Biochemist: The target is a TfoX N-terminal domain-containing protein from Rhodobacterales.

Its sequence: MATDPGFLEFAHDLFAPLGPITTKRLFGGTGLYVGDAMFAAIINDIIYMKADGALIDAYQGEGSEPFSYGSKTGTRVIPGLTSLPEAALDDPEEALTWARKSLICAEETAARKRAKAR

The starting nanobody: QVQLQESGGGLVQPGGSLRLSCAASGRTSSYDVMGWFRQAPGKGREFVASILDSDTMTDYTDSVKGRFTISRDNAKNTMYLQMNNLKPEDTATYYCARDDDFFTSQSEDDYEHWGQGTQVTVSS

Co-folded model of the target and the binder:
């Protein structure tokens, strides 16, 4: 399904200080990229942030919840894609602080993929 | 270590059908995505179709919708692309790809593992 254009514009503006942001279609949502690194995604009008390791725990401590979806074998939970804390939606500097952390994770992932790509 | 091997390519007349297979060896993940890309001579590699863990979430490039069907059999660790009503513009080397990160879909830069490719030629 297409992401609401107004919400996409809001998310784009929220994260604009990270650098030039491009978007690409995902399964039912929109990926937000700086370069080739996907640091966030919008799915069902929720902003999800890329995270791994201790960053997942940090997000959870602020009320973030992982993306989940239904499959043939039951509910699947994606811990590495976790919602932006509600407080950050109204606080651009807080949102950027989270986004910079998520971008580091995304850049590490992108670098690994470039090393294996042809 | 994941290894991917495509098969099922060949020469077919316009309007014909082919079924591609991509066998994966190595670890299977519930969070992985698999996809098909294609590359015509002198052109970049372009997205064809992708599928997440099962048949429930799929995506297709517009030019193949209604003609191609992606599927996978997780028990056999194999992905398929059923290609019907083939056209000359479908001629390309077809590559399978896999990544262990859910949010990967249409961009080749998002896929970590690639096969060697299988040739599909649609010509009268």

Structural biologist: Every structure and binding change here is a computed prediction, not a measurement.

Biochemist: The first step is Asp53Asn in the binder's CDR2, numbering sequentially along each chain. Is predicted binding up, down or flat?

Structural biologist: Flat. Asp53 makes a hydrogen bond to target Tyr69 and a salt bridge with target Arg76, while the neutral asparagine only grazes Arg76. Those links apparently add little overall. The starting design stays as the parent sequence, the one each step builds on.

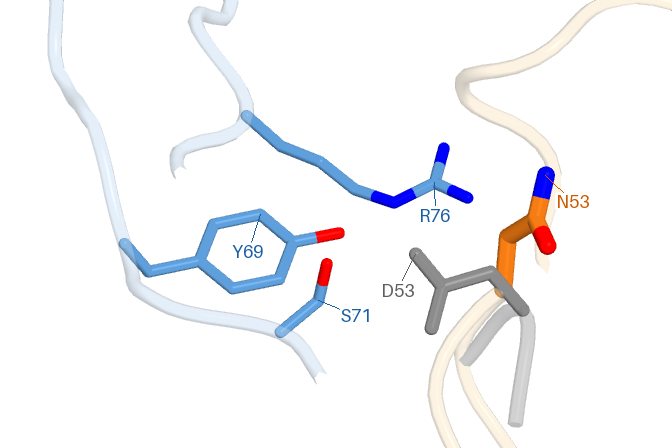
Asp53Asn with target Tyr69, Ser71 and Arg76, showing the old side chain in gray, the new one in orange and target residues in blue. Throughout, dashed lines are the polar contacts of just the one model drawn; the text counts only contacts that most of the models share.

Biochemist: What's the predicted outcome of Phe102Val, in CDR3?

Structural biologist: No meaningful shift, so the parent sequence stands. Phe102 lies against target Phe67, Tyr69, Ile78 and Leu81. Valine reaches only Ile78 and Leu81, and binder Ser105 loses target Leu26. A smaller hydrophobic side chain seems sufficient here.

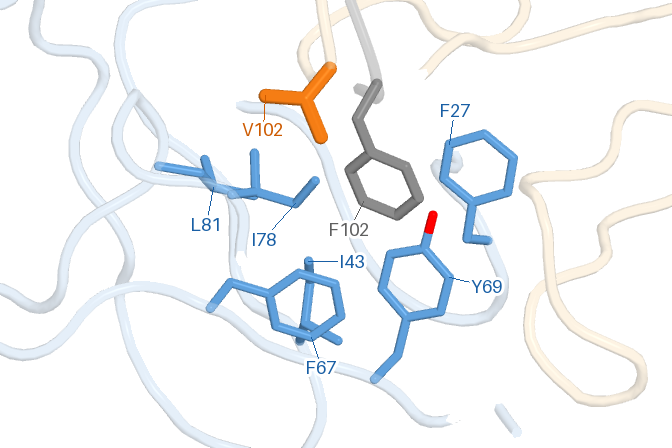
Phe102Val with target Phe27, Ile43, Phe67, Tyr69, Ile78 and Leu81.

Biochemist: With Ser50Lys and Thr56Ala in CDR2, plus Thr104Asp and Ser105Leu in CDR3, does the binder become more or less sticky?

Structural biologist: Less sticky, by prediction, and the set is dropped. Beforehand, Ser50 skims target Phe27, Thr56 has no steady partner, Thr104 hydrogen-bonds to target Lys113, and Ser105 rests on target Leu26 and Phe27. The variant cannot be placed reliably. Lysine and leucine might crowd the area around Phe27, but no single mutation can be blamed.

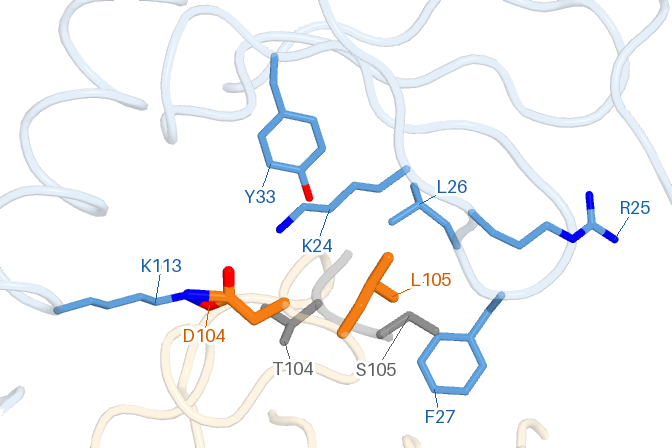
Ser105Leu and Thr104Asp with target Lys24, Arg25, Leu26, Phe27, Tyr33 and Lys113.

Biochemist: Is a variant with Asp53Asn and the CDR3 mutations Phe102Val, Gln106Arg and Asp110Glu predicted to be the better binder?

Structural biologist: Yes, predicted better, and it becomes the parent sequence. Glu110 keeps the aspartate's hydrogen bonds to target Tyr33 and Lys113, and its longer side chain adds a salt bridge with target Lys24. Arg106 lies against target Arg25 despite their like charges, where glutamine hardly reaches it. Asn53 and Val102 again give up contacts.

Elsewhere, binder Ser54 gains target Tyr69, binder Thr56 hydrogen-bonds to the backbone of target Gly70, and binder Ser105 meets target Lys24. Binder Ser30 loses its backbone hydrogen bond to target Arg76, Asp59 its bridge to target Arg25, and Phe103 its contact with target Leu26. Glu110 is a plausible contributor, but the credit belongs to the whole set.

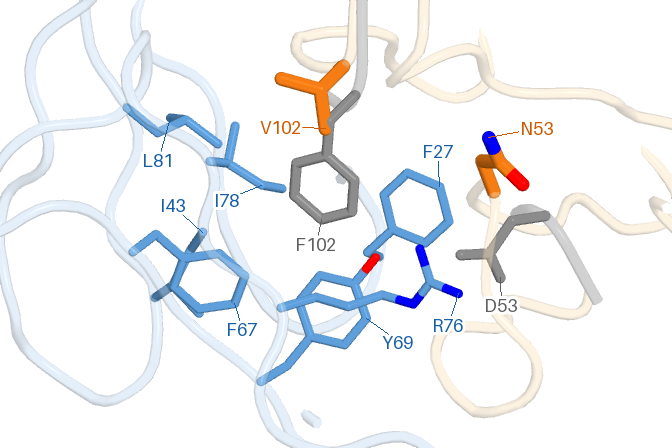
Phe102Val and Asp53Asn with target Phe27, Phe67, Tyr69, Arg76, Ile78 and Leu81.

Biochemist: Up, down or flat: how does Ser107Asp in CDR3 affect modelled binding?

Structural biologist: Flat, so it is not kept. A hydrogen bond to target Lys24 becomes a salt bridge, and binder Asn53 gains a backbone hydrogen bond to target Arg76. Lys24 already pairs with binder Glu110, so another acid may have little to add.

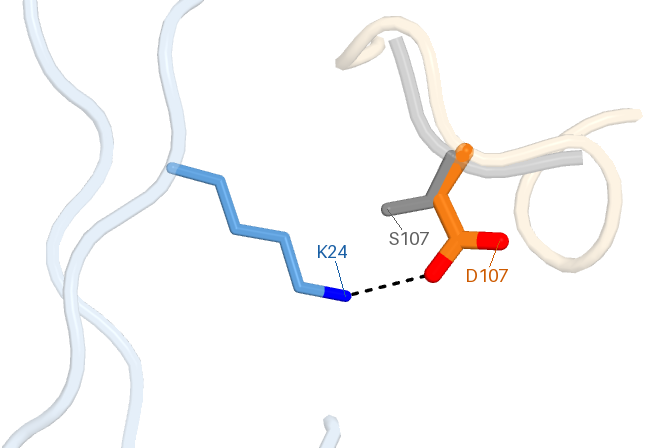
Ser107Asp with target Lys24.

Biochemist: What's the computed outcome of Asp99Thr, also in CDR3?

Structural biologist: An improvement, and it joins the parent sequence. Asp99 forms a salt bridge with target Lys113, which threonine only brushes. Binder Asp101 now bridges to that lysine and settles against it and target Thr109. Perhaps removing one acid lets its neighbour engage the target helix better. Meanwhile, target Lys24 loses its hydrogen bond with binder Ser107 and its bridge with binder Glu110.

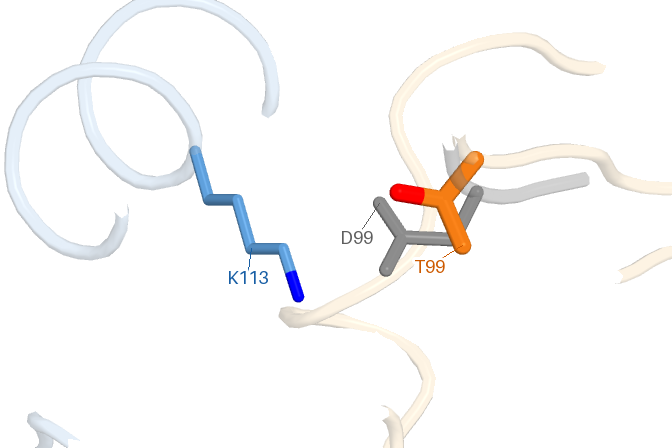
Asp99Thr with target Lys113.

Biochemist: With Asp55Phe, Thr58Ile and Asp59Ala in CDR2, and Asp109Ser in CDR3, does the binder's stickiness change?

Structural biologist: Yes, it is predicted to be far less sticky, and the parent sequence stays. There, Asp55 pairs with target Lys72, Asp59 leans on target Phe27, Thr58 grazes that ring, and Asp109 skims target Lys113 and Ala117. The variant has no dependable placement. Removing acids that face a basic surface may be costly, though these mutations aren't separated.

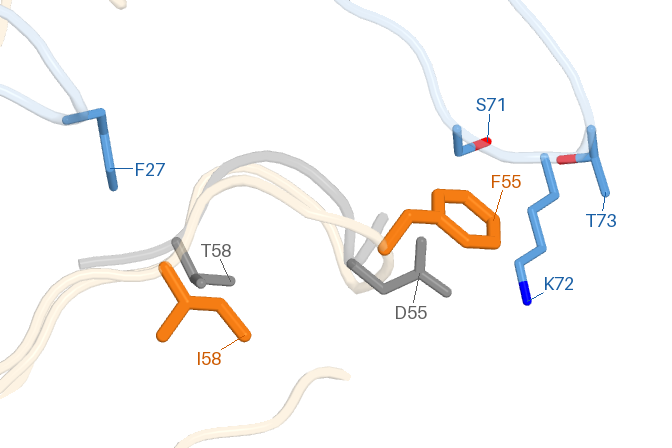
Asp55Phe and Thr58Ile with target Phe27, Ser71, Lys72 and Thr73.

Biochemist: Is Ser107Asp, now alongside Thr99, predicted to give the better binder?

Structural biologist: Yes, predicted better, and it is carried forward. Ser107 scarcely reaches target Lys24 in this background, whereas aspartate sits against it and forms a salt bridge. The likely difference from the earlier attempt is that binder Glu110 no longer pairs with that lysine, so the new acid fills a vacancy.

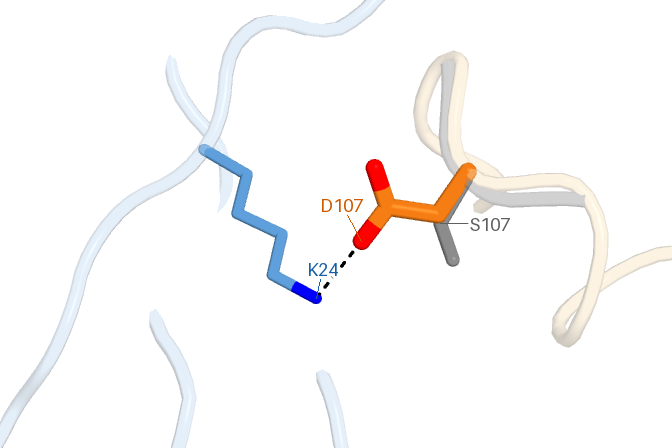
Ser107Asp with target Lys24.

Biochemist: Does Asp101Glu in CDR3 send predicted binding up, down or neither?

Structural biologist: Down sharply, so Asp101 stays. Glutamate keeps the salt bridge with target Lys50 but switches the other from target Lys113 to Arg112. Binder Phe103 trades target Met38 and Ala40 for Leu26 and Phe27. Binder Asp59 loses its bridge to target Arg25, which the parent sequence has regained, while binder Asp55 gains a hydrogen bond to the backbone of target Lys72. With charge unchanged, the extra length probably shifts the loop.

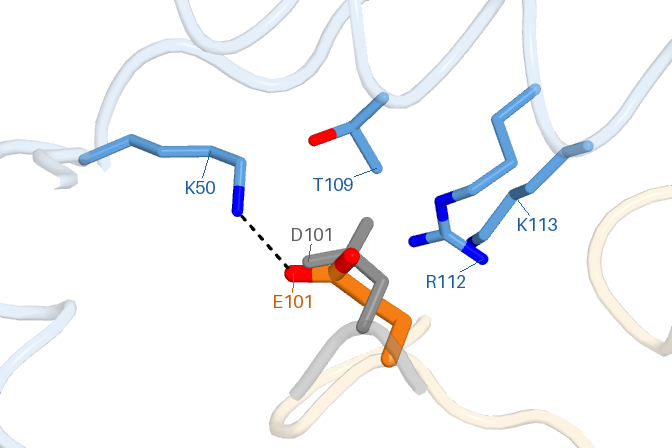
Asp101Glu with target Lys50, Thr109, Arg112 and Lys113.

Biochemist: What's the expected outcome of Ser54Leu in CDR2 with Phe103Asn, Arg106Gln and Glu110Gly in CDR3?

Structural biologist: A large reduction, and none is kept. In the parent sequence, Phe103 nestles among target Met38, Ala40, Ala41, Met49, Lys50 and Leu81, and Glu110 holds target Tyr33 and Lys113. Ser54 touches target Tyr69, and Arg106 target Arg25. How the variant sits is uncertain. Losing both the ring and the acid could explain the drop, but this step isolates neither.

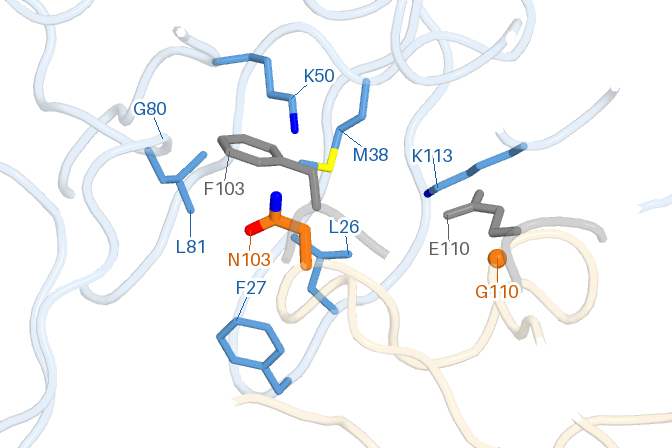
Phe103Asn and Glu110Gly with target Leu26, Phe27, Met38, Lys50, Leu81 and Lys113.

Biochemist: Does Ile51Phe in CDR2 make the binder any more or less sticky?

Structural biologist: Less sticky in the prediction, so Ile51 remains. Either side chain makes only glancing contact with target Phe27, and the contacts don't explain the loss.

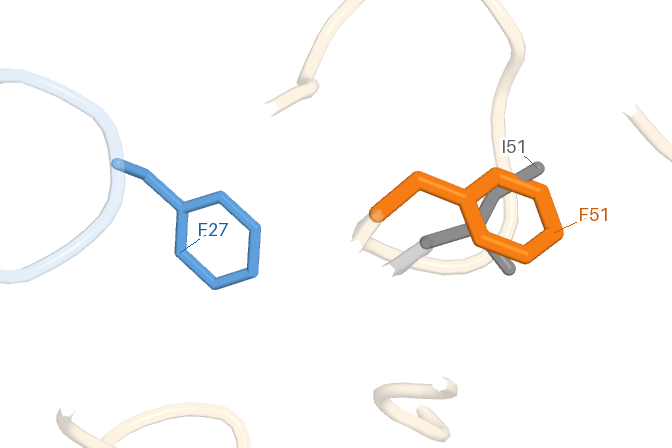
Ile51Phe with target Phe27.

Biochemist: Is the Val33Ile variant, in CDR1, predicted to bind better?

Structural biologist: No, predicted far worse, and it is set aside. Both residues rest on target Phe27, but binder Thr104 loses its hydrogen bond to target Lys113. The added carbon may disturb a snug fit and nudge CDR3, although the visible change is small for such a drop.

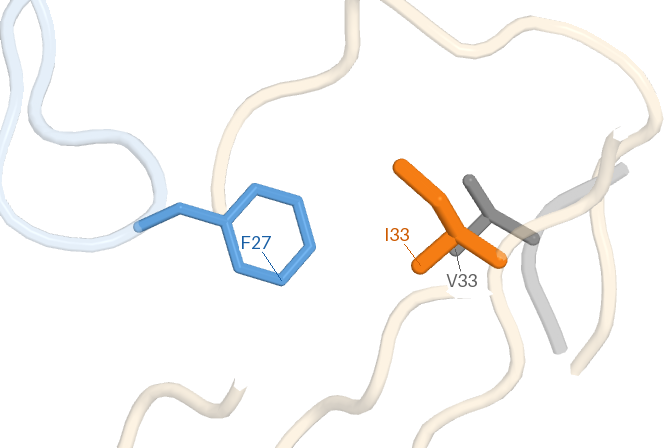
Val33Ile with target Phe27.

Biochemist: Up, down or flat for computed binding with Tyr31Gly, in CDR1?

Structural biologist: Down, so Tyr31 is retained. Its ring covers target Ile78 and Pro79, while glycine merely brushes target Arg76. Binder Asp59, Phe103 and Thr104 also lose their links to target Arg25, Ala40 and Lys113, respectively. The ring may help steady the wider interface.

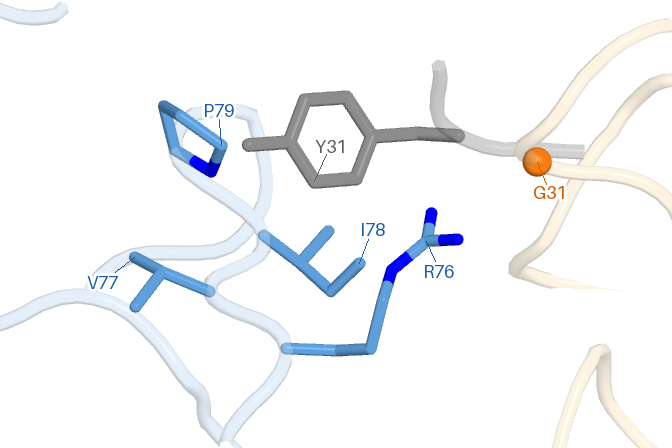
Tyr31Gly with target Arg76, Val77, Ile78 and Pro79.

Biochemist: What's the predicted outcome of Tyr31Lys in CDR1 with Asp101Thr, Arg106Asn and Asp107Tyr in CDR3?

Structural biologist: A large reduction, leaving the parent sequence unchanged. The set removes the ring on target Ile78 and Pro79, the acids paired with target Lys50, Lys113 and Lys24, and the arginine beside target Arg25. A poorer charge match is plausible, but the variant has no trustworthy bound arrangement, and each mutation's share is unknown.

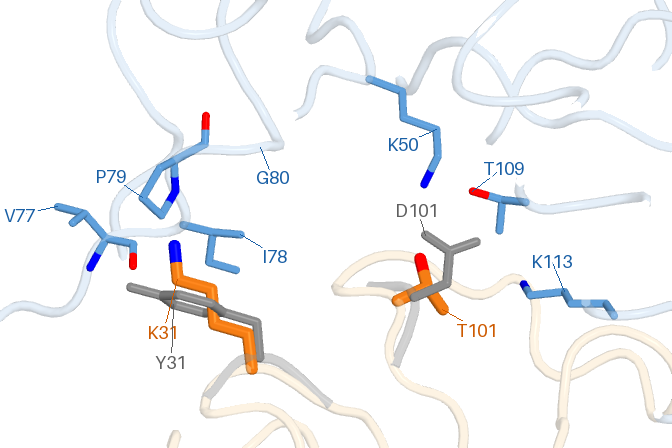
Asp101Thr and Tyr31Lys, laid onto the parent sequence's pose, with target Lys50, Ile78, Pro79, Thr109 and Lys113.

Biochemist: With Glu112Asp in CDR3, how does the binder's stickiness compare?

Structural biologist: It is predicted to be far less sticky, so Glu112 stays. Glutamate bridges to target Arg112 and lies along target Lys113 and Lys116, while the shorter aspartate only bridges to Lys116. Binder Phe103 trades target Ala40 for Leu26, Ile43 and Phe67, binder Asp101 loses target Thr109, and binder Asp59 loses its bridge to target Arg25. Reach seems to matter as well as charge.

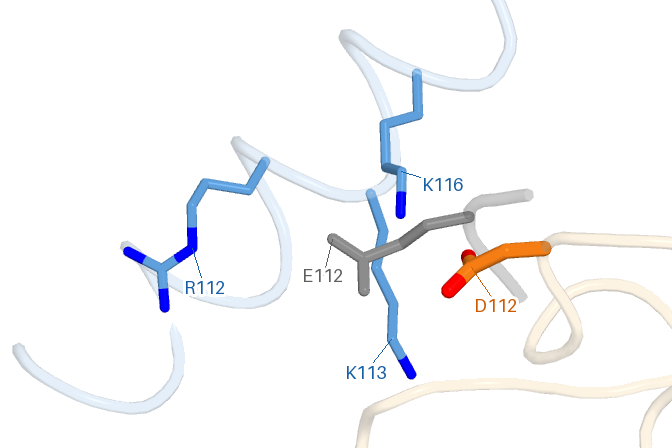
Glu112Asp with target Arg112, Lys113 and Lys116.

Biochemist: Which design comes out best overall?

Structural biologist: The one carrying Asp53Asn, Asp99Thr, Phe102Val, Gln106Arg, Ser107Asp and Asp110Glu. It is predicted to bind far better than the start, with moderate confidence in its interface.

Its sequence: QVQLQESGGGLVQPGGSLRLSCAASGRTSSYDVMGWFRQAPGKGREFVASILNSDTMTDYTDSVKGRFTISRDNAKNTMYLQMNNLKPEDTATYYCARTDDVFTSRDEDEYEHWGQGTQVTVSS

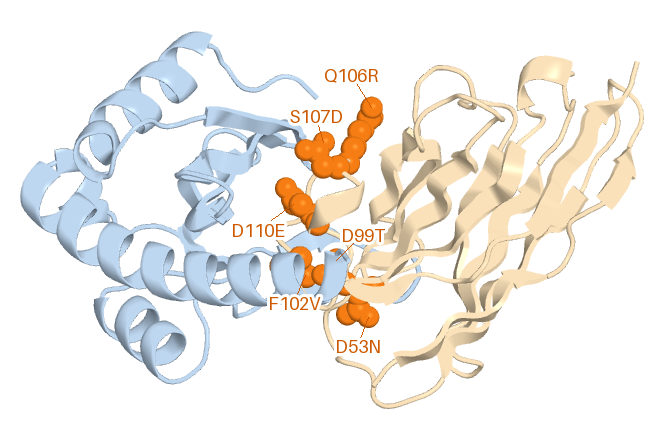
The whole final complex, with the target pale blue, the binder pale orange and side chains that differ from the start as orange spheres.

Biochemist: So what does this target want from a binder?

Structural biologist: The predictions favor well-placed CDR3 acids: Asp101 for target Lys50 and Lys113, Asp107 for target Lys24, Glu110 for target Tyr33 and Lys113, and Glu112 for target Arg112. More acid isn't always better, since threonine is preferred at binder position 99, and Asp107 helps only in the background where Lys24 lacks an acidic partner.

They also favor hydrophobic contact, with binder Phe103 against the target strands around Met38 and Leu81, binder Tyr31 over target Ile78 and Pro79, and binder Val33 on target Phe27. Binder Leu52 and Met57 share that ring, though neither is varied. Binder position 53 tolerates asparagine, and 102 tolerates valine.

In the binder, the predictions argue against swapping aspartate and glutamate at 101 or 112, enlarging Val33 or Ile51, and stripping the side chain from 31. Less certainly, because the evidence comes from combined mutations, they also disfavor making 103 polar or removing several interface acids together.